Side-chain replacements in a nanobody directed at Simiduia TusB

The target is TusB from Simiduia, a subunit of a sulfurtransferase complex. Its site combines helical surface with adjoining strands and loops, and is largely nonpolar with some charged residues.

Target sequence: MTTLHIVSKSLANADVQIALVTAQKKDAIVLIGDAVYALFDKSTIETKAKIFALSPDLNARGLDISTDTIQTIVELVDYAGFVKLTESHHPIVSWY

Starting nanobody (119 residues): EVQLVESGGGLVQPGGSLRLSCAASGRIDSNARLGWFRQAPGQEREFVALIQEEEGFTDYSDSAKGRFTISRDNAKNTVYLQMNSLKPEDTGVYFCAAFGLDRPFLTYWGQGTQVTVSS

Computed backbone of the complex, before any changes:
């Protein structure tokens, strides 16, 4: 079983940071909504888990990471990829 | 406890138009995301269009941009997909989807409506 964490507001939240630190390598974190701003504050991104960000939410906010080194630790997904994440992980925990 | 019911599919000639509807029965939370996916025989399900409930942001697949328009009627709790300039490649079963972002996280899928574009 591998956990998916959906974070929609802030990665700096203390409970979210605990989830990041305790997450296993097979776990995944997907940043959506306002949480995508965390990609511009790398100090909040310390985890063993794979980190994803929803590209439509970056686009909606006018954010572009194509020239940023954060791409080495974050994978962009579209809505099809988001659905695949929700289908390949259990349990799913939503943070808002 | 959301049920999604699609309608508006059918047979249409290339270049034609269809309007799909997705009526939601039950309460959709304010941070939900609602949209359309499609699946052709032998293909993986692919994203078409989505609208965010709270912020109204829309997103489209590359194949849908410029031809399809997603919209919402809050009074009717209904999401629409206006499909113009239809092509044979648009043929497939169109599913309405809703992603509730509360706890627990829940996804809802309709039963699908067939769209066939053929001369």
């Amino acid at each position: 079983m591998t956990t998916l964490h959906i974070v929609s507001k802030s990665l700096a939240n203390a409970d979210v940071q605990i989830a990041l630190v305790t997450a296993q390598k097979k776990d995944a974190i997907v940043l959506i909504g306002d949480a995508v701003y965390a990609l511009f504050d790398k100090s909040t991104i310390e985890t063993k888990a794979k980190i994803f960000a929803l590209s439509p939410d970056l686009n909606a906010r006018g954010l572009d990471i194509s020239t940023d080194t954060i791409q080495t630790i974050v994978e962009l997904v579209d809505y099809a990829g988001f659905v695949k994440l929700t289908e390949s992980h259990h349990p799913i925990v939503s943070w808002y | 406890e959301v049920q999604l019911v699609e309608s508006g599919g059918g047979l249409v000639q290339p270049g034609g138009s269809l309007r799909l509807s997705c009526a939601a029965s039950g309460r959709i939370d304010s941070n939900a995301r609602l949209g359309w996916f499609r699946q052709a025989p032998g293909q993986e399900r692919e994203f078409v269009a989505l609208i965010q409930e709270e912020e109204g942001f829309t997103d489209y697949s590359d194949s849908a941009k410029g031809r399809f328009t997603i919209s919402r009627d809050n009074a009717k709790n209904t999401v629409y997909l206006q499909m113009n300039s239809l092509k044979p490649e648009d043929t497939g079963v169109y599913f309405c989807a809703a992603f509730g972002l509360d706890r627990p996280f829940l996804t809802y899928w309709g039963q699908g409506t067939q769209v066939t574009v053929s001369s």

Residues are numbered sequentially along each chain, not by an antibody scheme. All structures and binding outcomes here come from prediction, and none has been measured. Each mutant is made from, and compared with, the best design so far, called the incumbent. Replacements are always in the binder.

R33Y replaces a CDR1 arginine that forms a salt bridge with target D57 and both hydrogen-bonds to and lies against target Y79. Predicted binding is greatly weakened relative to the incumbent. The mutant cannot be placed reliably, so its contacts are unknown, but a neutral tyrosine could not keep the charge pair.

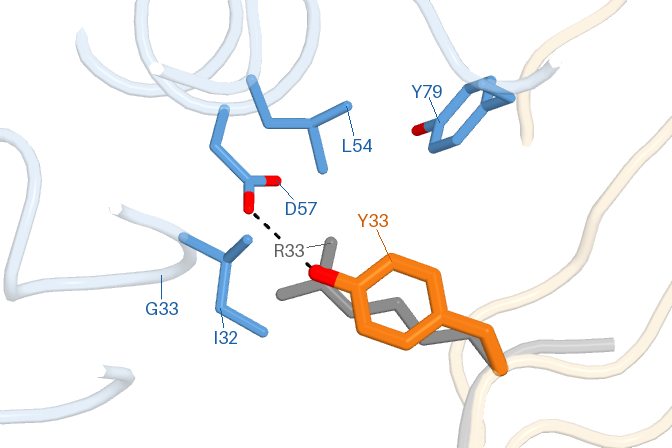
R33Y near target L54, D57 and Y79, with the old side chain gray, the new one orange and target residues blue. The close-ups each come from a single predicted structure, whose polar contacts are dashed; some don't hold up in repeat predictions, and the text doesn't count them.

F105L changes a CDR3 phenylalanine seated among target I6, F82, T86 and I92. The mutant's computed binding is much weaker than the incumbent's. No dependable binding mode emerges. Leucine is nonpolar too, but may be too small to fill the space occupied by the ring.

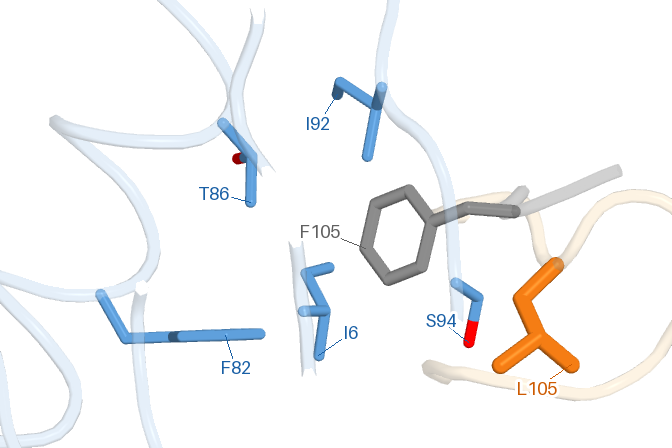
F105L, laid onto the earlier design's pose, with target I6, F82, T86 and I92.

F99L alters another CDR3 phenylalanine, which rests against target F82 and V83. After this replacement, the binder is predicted to bind more loosely. Leucine reaches the same residues, but the backbone hydrogen bond from binder L101 to target S94 disappears, suggesting that the ring helps position the loop.

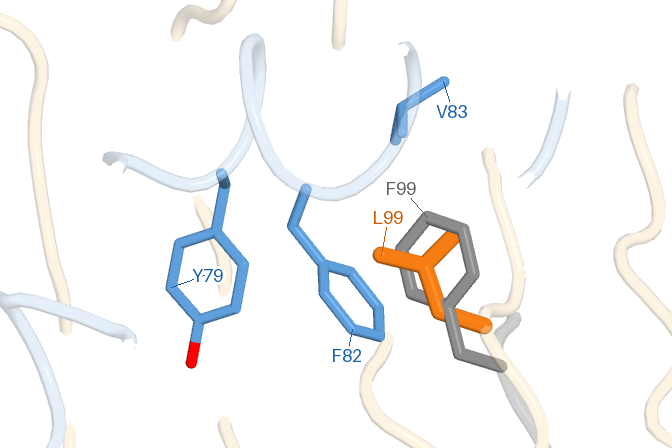
F99L beside target Y79, F82 and V83.

R33M/L101F removes the arginine paired with target D57, along with a CDR3 leucine that touches target I32 and bonds through its backbone to target S94. The pair is expected to weaken the complex severely. M33 lies against target Y79 and F82, and F101 against target I6, I32 and F82. The salt bridge and the hydrogen bonds of both old residues are gone. Binder F37, Q52 and F57 also lose their respective contacts with target Y79, D57 and A60, so the new nonpolar contacts seem to be poor compensation.

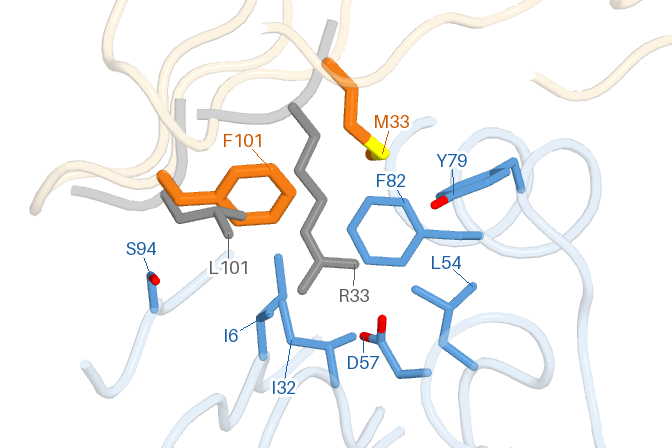
R33M/L101F with target I6, I32, D57, Y79, F82 and S94.

L101F alone replaces the leucine next to target I32 while retaining binder R33. For this mutant, modelled binding improves, and it becomes the incumbent. The ring keeps the I32 contact and extends to target I6 and F82, with the backbone bond to target S94 intact. It probably fills this nonpolar patch more completely. The comparison also points to R33M as the cause of the preceding loss.

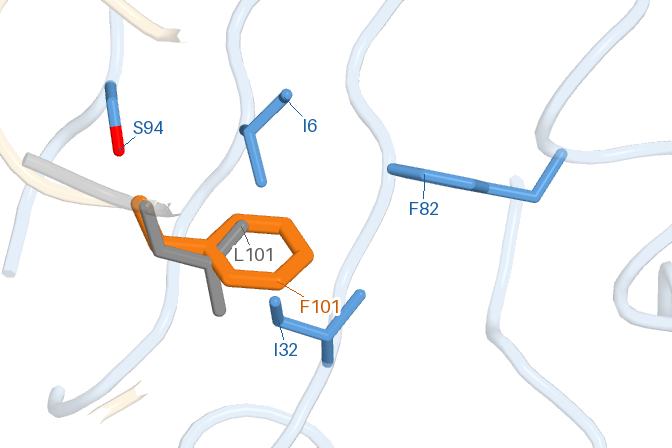
L101F among target I6, I32, F82 and S94.

F105M puts a flexible chain in place of the ring that meets target I6, F82, T86 and I92. It makes for a far worse predicted binder. Methionine retains these contacts except T86, and binder R33 no longer lies against target Y79. As with leucine, nonpolar character seems insufficient without the breadth and rigidity of phenylalanine.

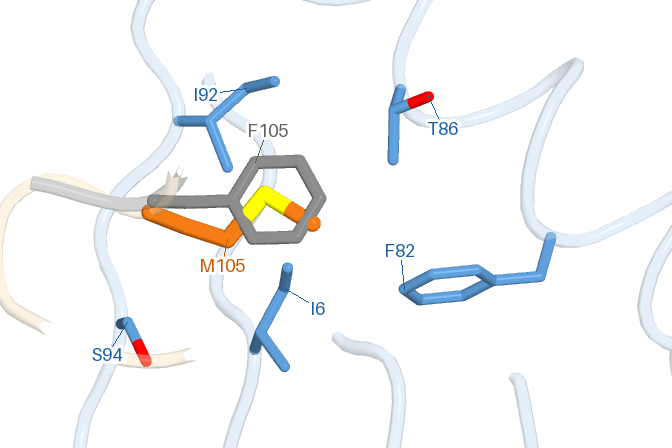
F105M with target I6, F82, T86 and I92.

F57Y/F99Y adds hydroxyls to a CDR2 ring touching target A60 and a CDR3 ring that, in this incumbent, touches target V83. Predicted binding falls far below the incumbent's, and the position of the binder is uncertain. Burying a hydroxyl against nonpolar surface can be costly, but either replacement could be responsible.

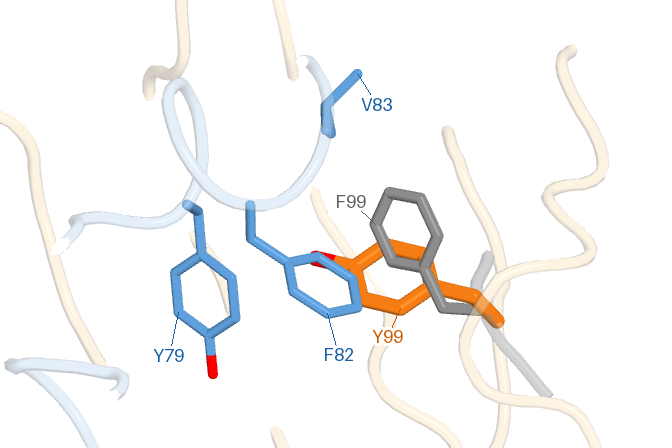
F99Y, laid onto the earlier design's pose, with target Y79, F82 and V83.

D102G/T107L changes a CDR3 aspartate lying against target Y96 and a threonine with no consistent target contact. Computed binding is stronger than the incumbent's, and both replacements are carried forward. G102 makes a backbone hydrogen bond to target S94, L107 reaches target V83, and binder R103 gains contact with target Y96. Glycine may let the loop settle closer while leucine covers nonpolar surface, although their contributions cannot be separated.

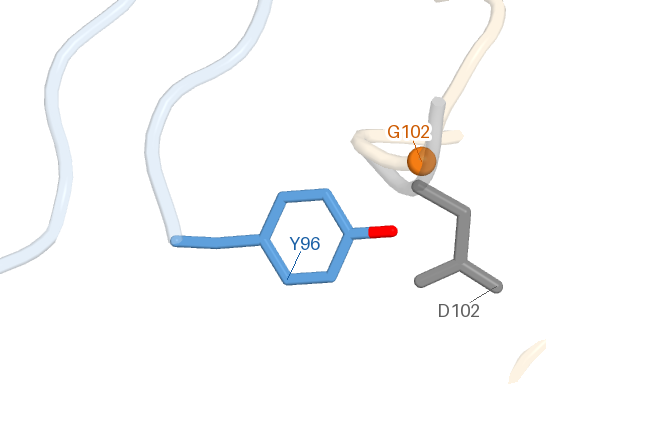
D102G beside target Y96.

G102K/F105V replaces the glycine bonded to target S94 and the ring beside target I6, F82, T86 and I92. The resulting binder is expected to bind much more loosely. K102 rests against target Y96 without the backbone bond, while V105 touches target I6, I92 and S94 but misses F82 and T86. The small valine fits the earlier pattern at 105, though lysine may share the blame.

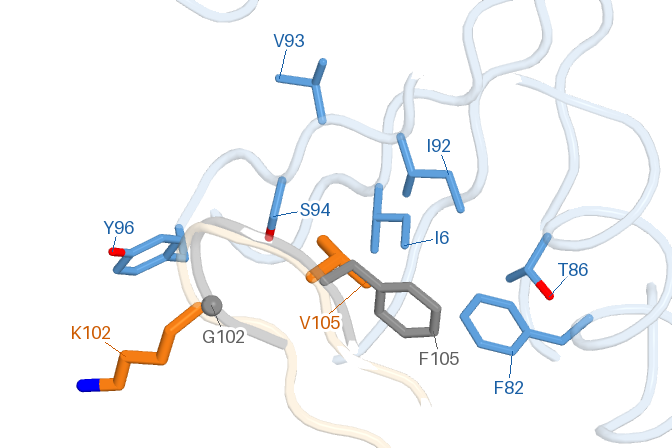
G102K/F105V with target I6, F82, T86, I92, S94 and Y96.

F101H/G102A alters the ring covering target I6, I32 and F82 and the glycine bonded to target S94. These replacements are expected to weaken the complex greatly. H101 contacts target Y96 instead, and A102 only grazes target S94 and Y96. Binder R33 no longer rests against target Y79, and binder Q52 and D59 lose target D57 and P56, respectively. A polar ring may suit the nonpolar patch poorly, and alanine may restrict the loop.

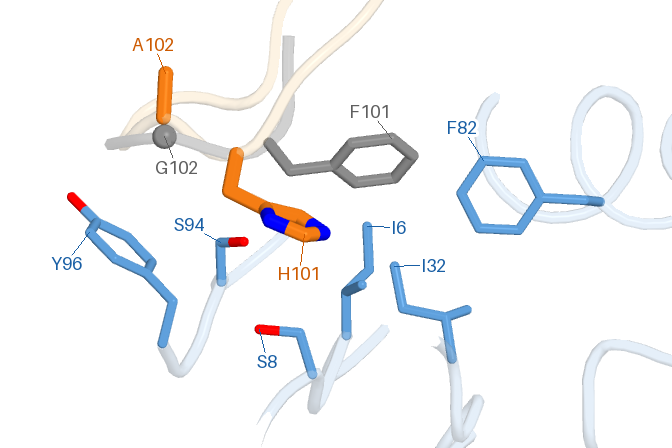
F101H/G102A with target I6, I32, F82, S94 and Y96.

R33N/L50P changes the arginine that engages target D57 and Y79 and a CDR2 leucine that also touches Y79. Modelled binding deteriorates sharply, with no trustworthy arrangement of the complex. Asparagine lacks the reach and charge of arginine, and proline may distort the strand that carries it.

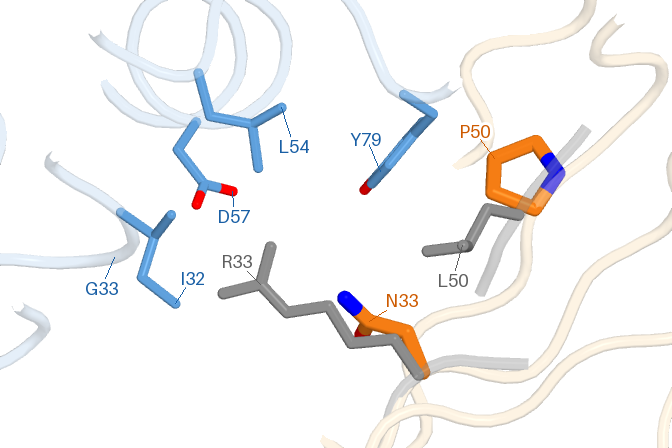
R33N/L50P near target L54, D57 and Y79.

F99W/F105I enlarges the ring against target F82 and V83 and removes the one among target I6, F82, T86 and I92. The combination makes for a much poorer predicted binder, which cannot be positioned with confidence. Losing the ring at 105 could be enough to explain this, so little is learned about tryptophan at 99.

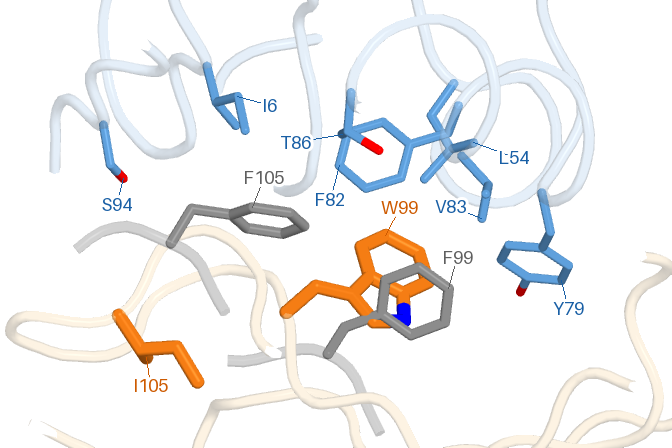
F99W/F105I with target I6, Y79, F82, V83 and T86.

F57M/F99Y replaces the phenylalanines touching target A60 and target F82 and V83, respectively. Binding is predicted to be greatly weakened relative to the incumbent, and the binding mode is again unresolved. F99Y has now appeared with different partners and the same result, which casts suspicion on its hydroxyl without isolating it.

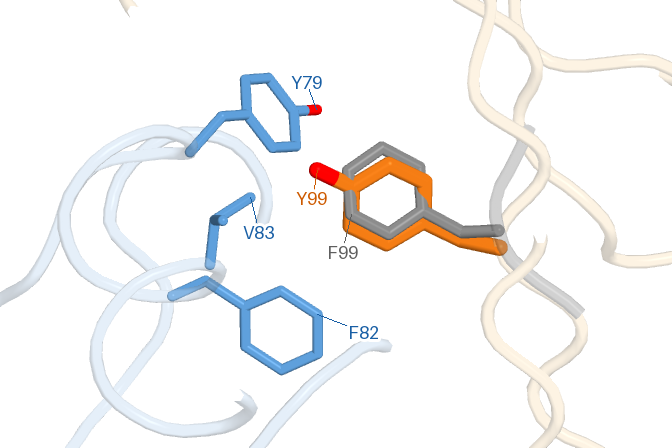
F99Y beside target Y79, F82 and V83.

F57L shrinks the CDR2 side chain resting against target A60. Its computed binding is about on par with that of the incumbent, which is retained. Leucine makes only glancing contact with A60, and binder G102 loses its bond to target S94. Neither the full ring contact nor that bond appears essential.

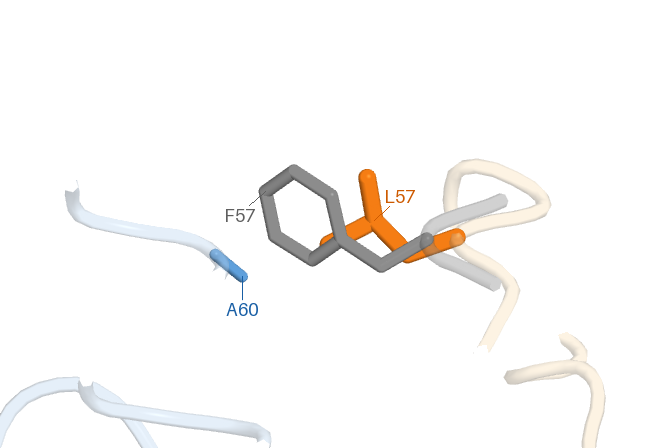
F57L beside target A60.

R33Y/L50T again replaces the arginine paired with target D57, together with its leucine neighbour against target Y79. After these replacements, the binder is predicted to bind more loosely. Y33 touches target L54, D57 and Y79 and hydrogen-bonds to D57, while T50 keeps the Y79 contact. Binder R103 also comes close to the like-charged target K9. A neutral hydrogen bond probably falls short of the salt bridge. The contacts do not establish why this loss is milder than that of R33Y alone in the starting design.

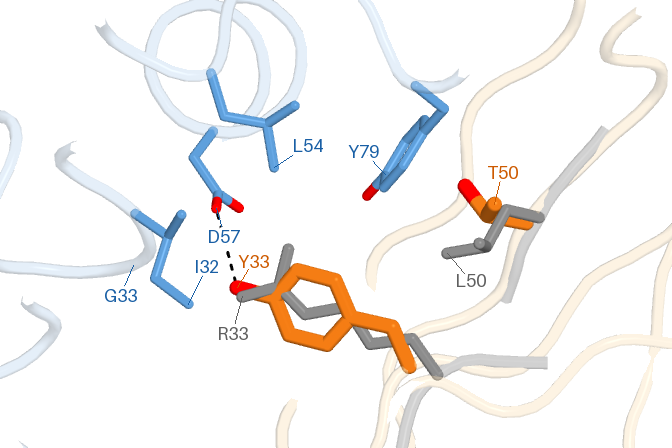
R33Y/L50T near target L54, D57 and Y79.

D59W puts a large ring in place of a CDR2 aspartate touching target P56 and Y79. It is expected to weaken the complex. Tryptophan keeps both contacts and adds a hydrogen bond to the P56 backbone, but binder Q52 loses its bond to target D57. The added bulk may disturb the neighbouring polar contacts.

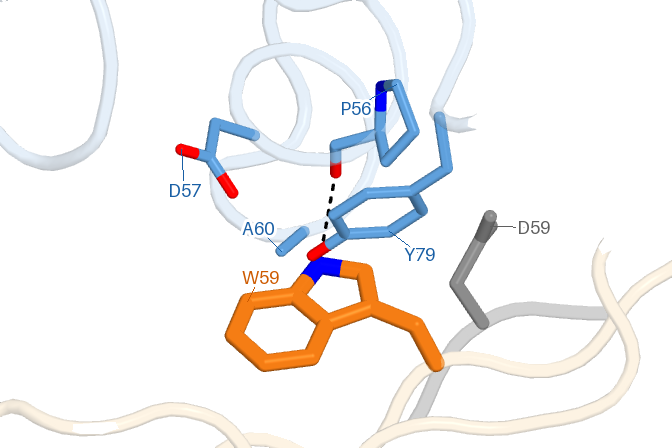
D59W with target P56, D57, A60 and Y79.

F57Y/D59M changes the CDR2 residues that meet target A60 and target P56 and Y79, respectively. Modelled binding deteriorates greatly. M59 retains the aspartate's contacts, but Y57 has no stable partner, binder R33 stops lying against target Y79, and the bond from binder Q52 to target D57 is lost. That bond disappears with both larger residues tried at 59, although F57Y may also contribute here.

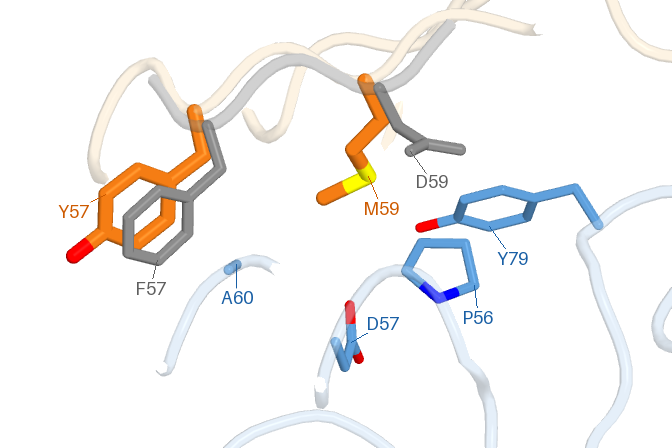
F57Y/D59M with target P56, D57, A60 and Y79.

R103P/L106A replaces a CDR3 arginine that hydrogen-bonds to the backbone of target S94 and touches target Y96, plus a leucine without a steady target contact. The pair makes for a better predicted binder and becomes the incumbent. P103 lies against target S94, while A106 remains out of steady contact. Binder G102 loses its bond to S94, but binder N31 now touches target Y96 and binder E54 hydrogen-bonds to it. Proline may stiffen the loop and leave Y96 accessible to the other CDRs, though neither replacement is tested alone.

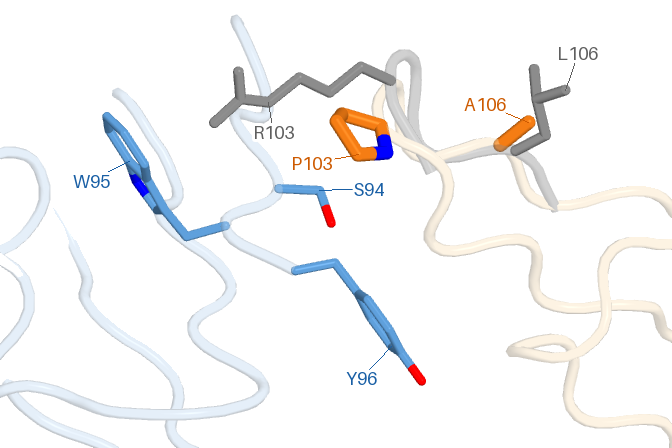
R103P/L106A with target S94, W95 and Y96.

The best design overall carries L101F/D102G/R103P/L106A/T107L, all in CDR3. It is predicted to bind far better than the starting nanobody, and its interface is modelled with confidence.

Final sequence: EVQLVESGGGLVQPGGSLRLSCAASGRIDSNARLGWFRQAPGQEREFVALIQEEEGFTDYSDSAKGRFTISRDNAKNTVYLQMNSLKPEDTGVYFCAAFGFGPPFALYWGQGTQVTVSS

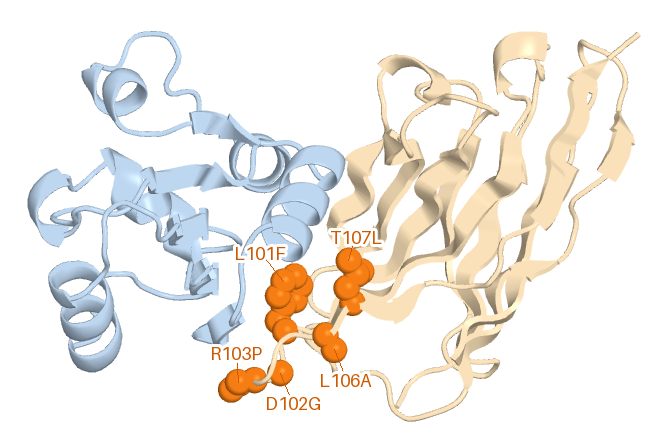
The final complex, with the target pale blue, the binder pale orange and side chains that differ from the start as orange spheres.

For this target, the predictions favor phenylalanines at binder positions 99, 101 and 105, covering the nonpolar surface formed by target I6, I32, F82, V83 and I92. Position 105 appears especially demanding, since every mutant with an aliphatic residue there is predicted to bind far worse. They also favor arginine at binder 33 to engage target D57 and Y79, with binder Q52 bonding to D57 and the compact D59 beside target P56. Binder F37, F47 and L50 around target Y79, W109 against target V83, and the salt bridge from binder E44 to target K84 persist in the final model, but none is tested alone.

In the rest of CDR3, the predictions favor G102 with L107, and P103 with A106, supported only as pairs. Binder position 57 tolerates leucine. They disfavor a neutral residue at binder 33, a smaller side chain at 99 or 105, and added bulk at 59. Polar rings at 99 or 101 also look unpromising, although that evidence comes only from combined replacements.